# A nanobody against a DUF861 domain

An arginine stood out on one strand of our target, offering a binder both a positive charge and a stretch of backbone for hydrogen bonding. The target was a DUF861 domain-containing protein from Pseudomonadota, possibly just one domain of it, and the binder was a nanobody.

Target sequence: MIAGAPEVQVRNFFTDPSQQFFAGRWSATRGKWRVRYTENELCVMTSGRVTIESVTGERSSFGPGEAFVVPAGFAGTWEVVEDCSKIYAVFEARP

Starting nanobody: EVQLVESGGGLVQAGGSLRLSCVASGITYGLNYMAWYRQPPGNERDWVATILNELPMYADSVKGRFTVSRDNAKNTLYLQMNSLEPEDTATYYCWDILRNIWGQGTLVTVSS

Folding the sequences together gives this model.
């Protein structure tokens, strides 16, 4: 937790039989927090705005209709700049 | 397949502390999207805490007293419960949100 009191909701509507691929909806109110990804995540923004910043300082901002991938191994921050929603697909590779 | 087993419940006096553990077994990488729920005797399950990646969230009734955390190297989710009250008496369950898998629960009884 870095800033704010974000409220996050997850509605997962698909998990494949291997329990490695997931798809659903996600929404959040404004806030900023650290993330470390073990999964690959495709995000398609449906409302609001987020900023993703890596530990090396690379920064990207995304709004409605924009898609991006957070790859496994990513470390940095998620910031919800305006209350937002997205569709996600997640793949968690087995070790 | 992933299985979840809670432990650490027991009898504690009001004001005391307990730490619950939820150990995941199976070939699973990362406990990134996990929650704790509780079911008081004779009542429905109530949400307690959620951790999404590194973001913890808490029900108002437990904010400031409970802390959710995890140790991915041990495939374990924790719930640190401090300043326990009789109203915290319940069976506590962990839940893997994306896989929709529940543990069998661990009973916490808080005496006045």

We number residues sequentially along each chain, without an antibody scheme. However plausible they look, all the structures and binding effects here were computed, not measured.

At the start, the nanobody's CDR1 loop lay near the target's E39 and C-terminal tail. CDR2 reached from the target's V8 to that arginine, R36, and CDR3 met N12 and F22. A script chose the substitutions, each round building on the best design so far.

## Round 1: I27Y and Y29L

Basically, I27Y with Y29L pushed predicted binding downward. In CDR1, I27 had grazed the target's P95, while Y29 had rested against E92 and P95. The variant could not be placed reliably, so we could not tell which substitution was responsible. The starting design stayed.

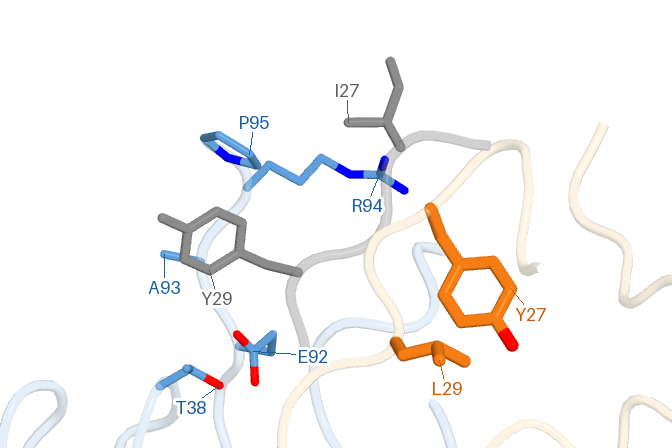
I27Y and Y29L overlaid on the earlier pose near the target's T38 and E92 to P95, with old side chains gray, new ones orange and target residues blue. Only one of the repeated predictions is pictured each time, with dashes for its possible hydrogen bonds; the text goes by what most predictions agree on, which may be fewer bonds.

## Round 2: N100Q

N100Q: a better binder, by prediction. In CDR3, asparagine had made no lasting contact, whereas glutamine hydrogen-bonded to the backbone of the target's N12. One extra methylene probably supplied the reach. Elsewhere, the binder's V2 gained a backbone hydrogen bond to Q19, and its L55 and P56 settled against I2, with L55 leaving M1. We kept N100Q.

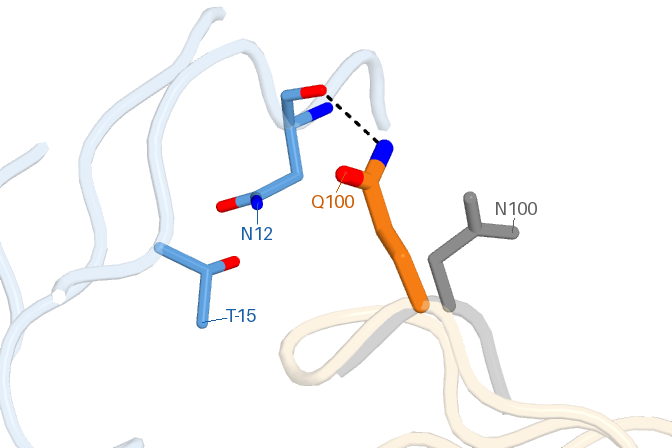
N100Q beside the target's N12 and T15.

## Round 3: E54K

When E54K was introduced, the computed verdict was severe impairment. This CDR2 glutamate had leaned on the target's R34 and formed a salt bridge with R36. Lysine gave no dependable pose, plausibly because it brought a positive charge up against arginines. E54 stayed.

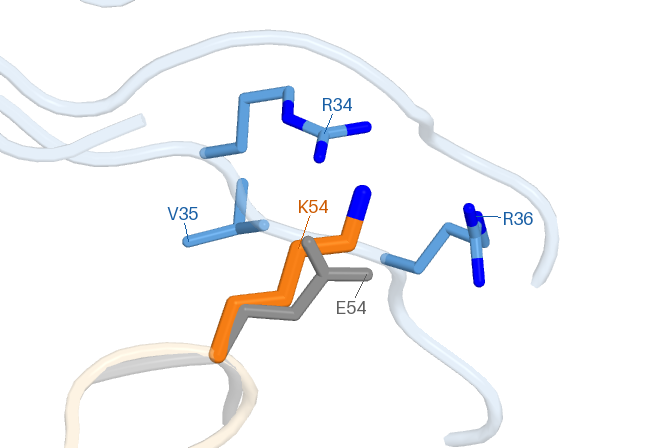
E54K overlaid on the earlier pose beside the target's R34, V35 and R36.

## Round 4: N32Q

N32Q pushed predicted binding upward. In CDR1, asparagine had hydrogen-bonded to the target's T38 and E39. Glutamine held on to E39 and traded T38 for the backbone of R36, suggesting that the longer amide bridged this polar patch better. We carried it forward.

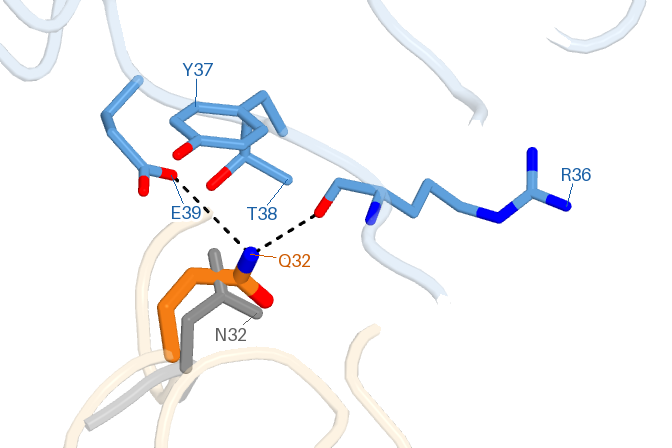
N32Q with the target's R36, Y37, T38 and E39.

## Round 5: M57Q

M57Q: a stronger binder in the model. The CDR2 methionine had lain against the target's E7 and V8. Glutamine still touched V8 and added a hydrogen bond to its backbone, something methionine's side chain could hardly offer. That bond probably outweighed the lost E7 contact, and Q57 joined the best design so far.

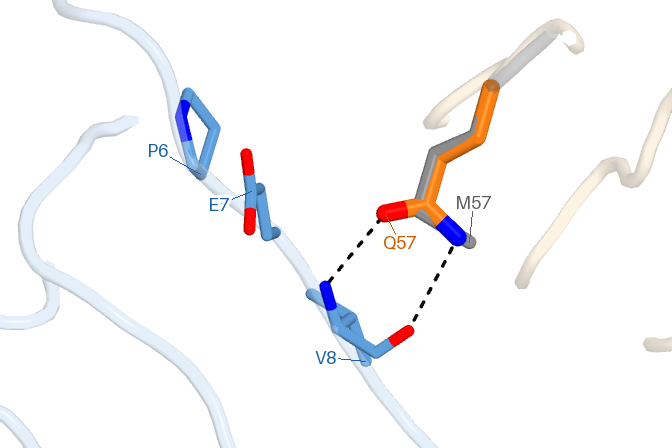
M57Q next to the target's P6, E7 and V8.

## Round 6: T28K

With T28K, the verdict for predicted binding was essentially no change. In CDR1, threonine had hydrogen-bonded to the backbone of the target's A93 and nestled against R94 and P95. Lysine kept only P95, while the binder's R99 gained a salt bridge to E92. Perhaps these balanced out. We did not keep it.

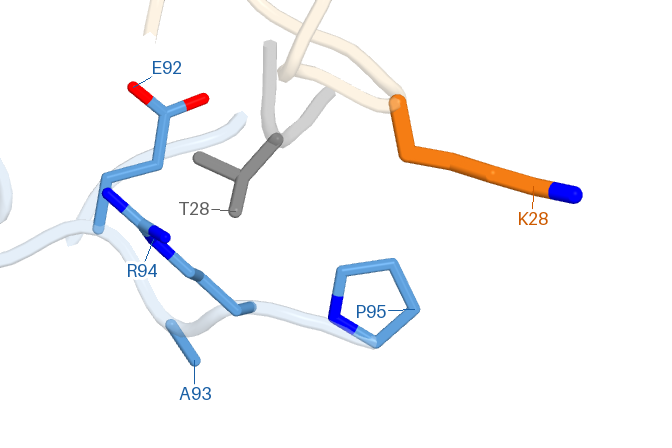
T28K along the target's E92, A93, R94 and P95.

## Round 7: T28I

Basically, T28I moved predicted binding nowhere. Isoleucine gave up the hydrogen bond to the target's A93 and the contact with R94, merely brushing P95. With lysine tolerated too, threonine's hold on the tail seemed to matter little. T28 remained for now.

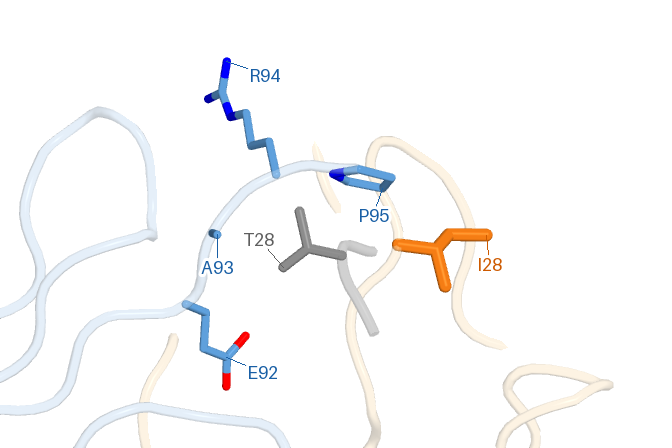
T28I beside the target's tail, E92 to P95.

## Round 8: R99Y

R99Y: a much worse predicted binder. In CDR3, tyrosine lay against the target's Q19 and F22 just as arginine had, although the binder's V2 lost its backbone hydrogen bond to Q19. Those contacts hardly explained so large a drop. Arginine's charge may have helped near the target's E92, and we retained it.

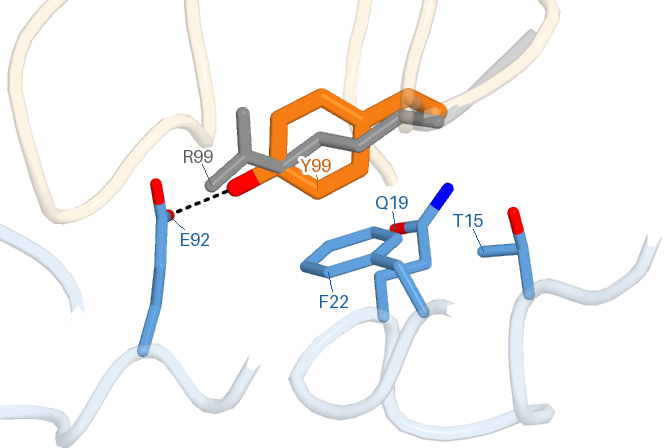
R99Y among the target's T15, Q19, F22 and E92.

## Round 9: L55M

Once L55M was introduced, the modelled verdict was heavy impairment. This CDR2 leucine had fitted among the target's I2, P6, V8 and W33. Methionine exchanged I2 for M1, and the binder's P56 lost I2 as well. Both side chains are hydrophobic, so leucine's branched shape was probably what suited this patch. L55 stayed.

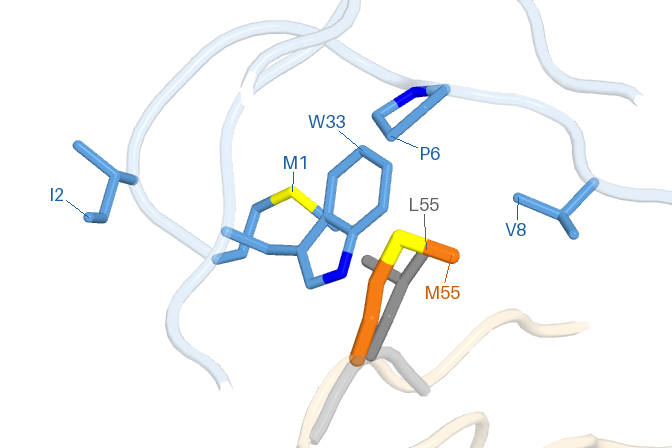
L55M among the target's M1, I2, P6, V8 and W33.

## Round 10: Q57M and Q100K

Together, Q57M and Q100K pushed predicted binding downward. Methionine still touched the target's V8 but lost the backbone hydrogen bond, while lysine preserved the bond to N12. The binder's R99 gained a bond to the Q19 backbone, and its L98 left Y88. Undoing round 5 could explain the decline, but Q100K was never tested alone. We kept both glutamines.

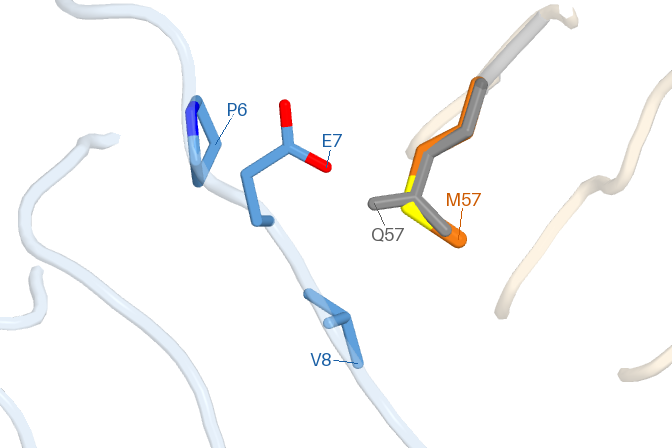
Q57M beside the target's P6, E7 and V8.

## Round 11: I97L

I97L: no real change in predicted binding. In CDR3, isoleucine had rested on the target's V10, whereas leucine only skimmed V10 and N12. A close fit here apparently counted for little, and I97 remained.

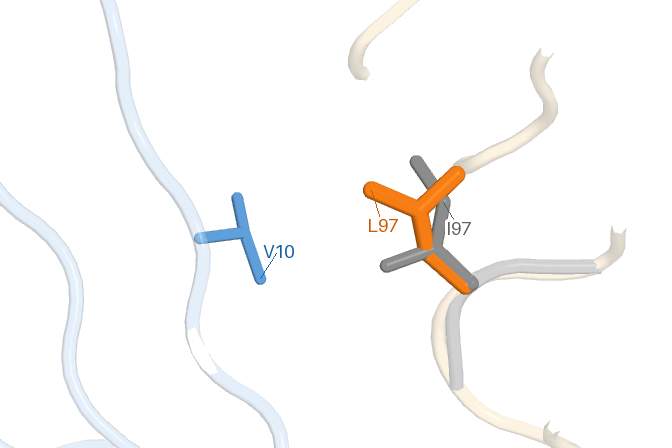
I97L near the target's V10.

## Round 12: E54P

For E54P, the computed verdict was a steep loss. Proline could not form glutamate's salt bridge to the target's R36, and no reliable pose emerged. It may also have distorted CDR2, but lysine had fared badly too, pointing to the missing negative charge as a shared cause. We kept E54.

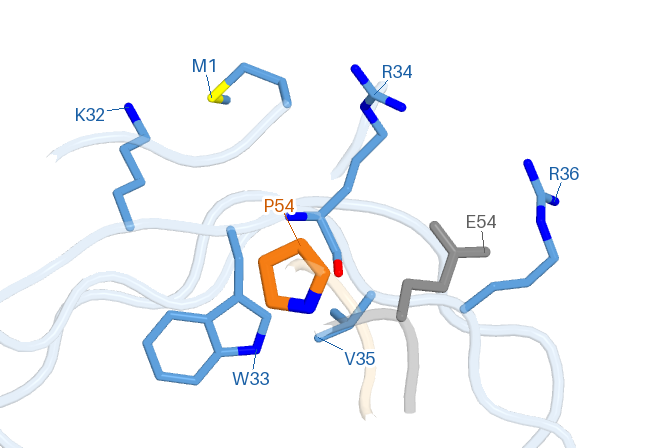
E54P overlaid on the earlier pose near the target's W33, R34, V35 and R36.

## Round 13: Y29P and L55A

Y29P with L55A drove predicted binding far downward. Y29 had by now only lightly touched the target's T38 and tail, while L55 had filled the patch of I2, P6, V8 and W33. The variant had no trustworthy pose. Alanine may have left a gap and proline may have bent CDR1, but we could not separate the effects. Neither was kept.

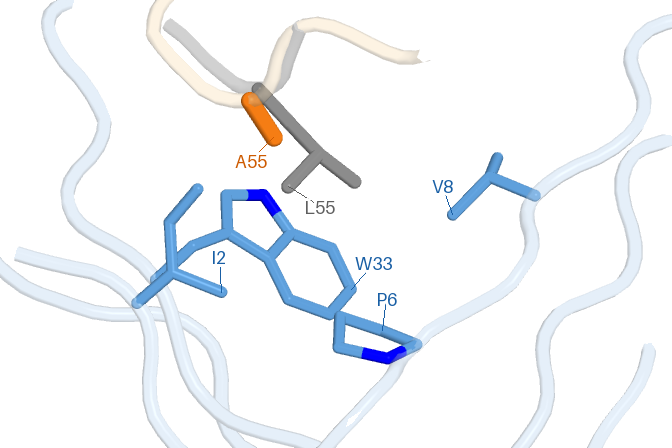
L55A overlaid on the earlier pose among the target's I2, P6, V8 and W33.

## Round 14: Q57W

Q57W: a far weaker binder, as modelled. Glutamine had touched the target's V8 and hydrogen-bonded to its backbone, while the tryptophan variant could not be placed with confidence. The bulky ring probably neither fitted nor reproduced that bond. Q57 stayed.

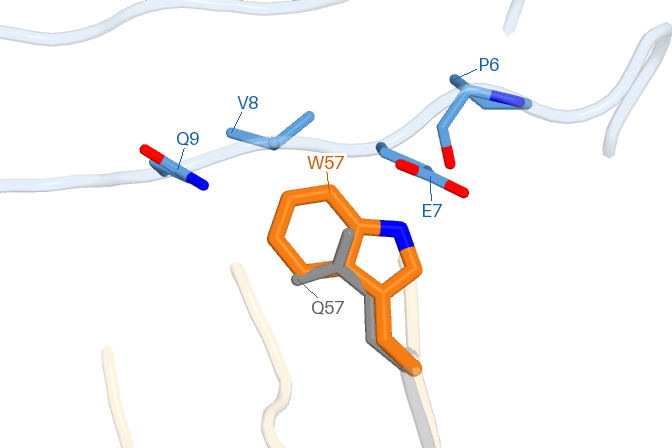
Q57W overlaid on the earlier pose along the target's P6, E7, V8 and Q9.

## Round 15: Q32L

When Q32L went in, the predicted verdict was major impairment. Leucine lost glutamine's hydrogen bonds to the target's R36 backbone and E39, and instead pressed against E39 and E92. The binder's Y33 shifted from E39 to V10, and its V2 lost the bond to Q19. A greasy side chain probably left these acidic groups poorly satisfied, so we retained Q32.

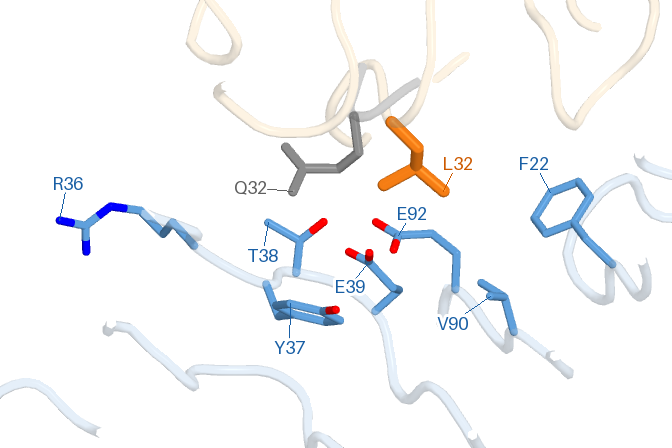
Q32L near the target's R36, T38, E39 and E92.

## Round 16: T28I and L98Y

Basically, T28I with L98Y pushed predicted binding upward. I28 again only brushed the target's P95. In CDR3, Y98 preserved leucine's backbone hydrogen bonds to N12 and T15 and its contacts with F22 and Y88, while exchanging packing on N12 for V90. The binder's I27 settled on P95, its Q32 packed against E39, and its Y33 moved from E39 to V10.

Because T28I alone had been neutral, L98Y probably supplied the gain, its ring covering this aromatic, hydrophobic surface more fully. We kept both.

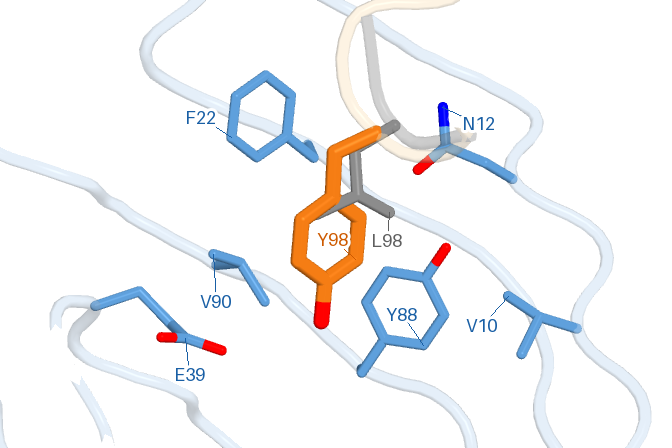
L98Y with the target's N12, F22, Y88 and V90.

## What this target wants

The best design overall carried T28I, N32Q, M57Q, L98Y and N100Q. It had a confidently modelled interface and was predicted to bind far better than the start.

Final nanobody: EVQLVESGGGLVQAGGSLRLSCVASGIIYGLQYMAWYRQPPGNERDWVATILNELPQYADSVKGRFTVSRDNAKNTLYLQMNSLEPEDTATYYCWDIYRQIWGQGTLVTVSS

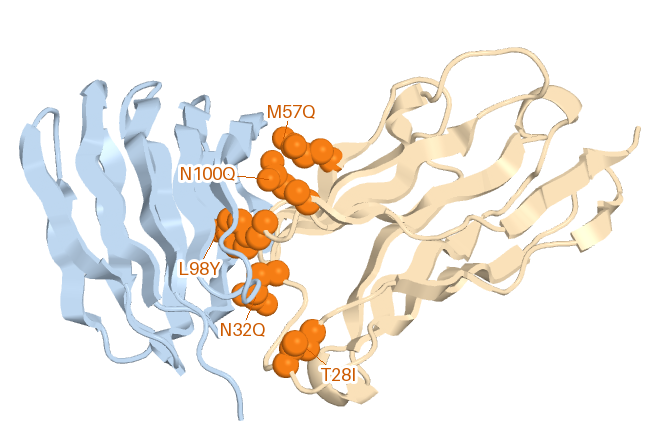
The whole final complex, with the target pale blue, the binder pale orange and side chains that differ from the start as orange spheres.

So what did the predictions favor? They favored glutamine at binder positions 32, 57 and 100, where it reached the target's backbone at R36, V8 and N12, respectively. They favored an acid at binder position 54, facing the target's R34 and R36, with the salt bridge going to R34 in the final model. For packing, they preferred leucine at 55 against the target's I2, P6, V8 and W33, arginine at 99 against Q19 and F22, and probably tyrosine at 98 against F22, Y88 and V90.

Binder positions 28 and 97 tolerated what was tried, while 27 and 29 were never changed alone. The predictions argued against lysine or proline at 54, hydrophobic replacements for the glutamines at 32 and 57, tyrosine at 99, and even the modest step from leucine to methionine at 55.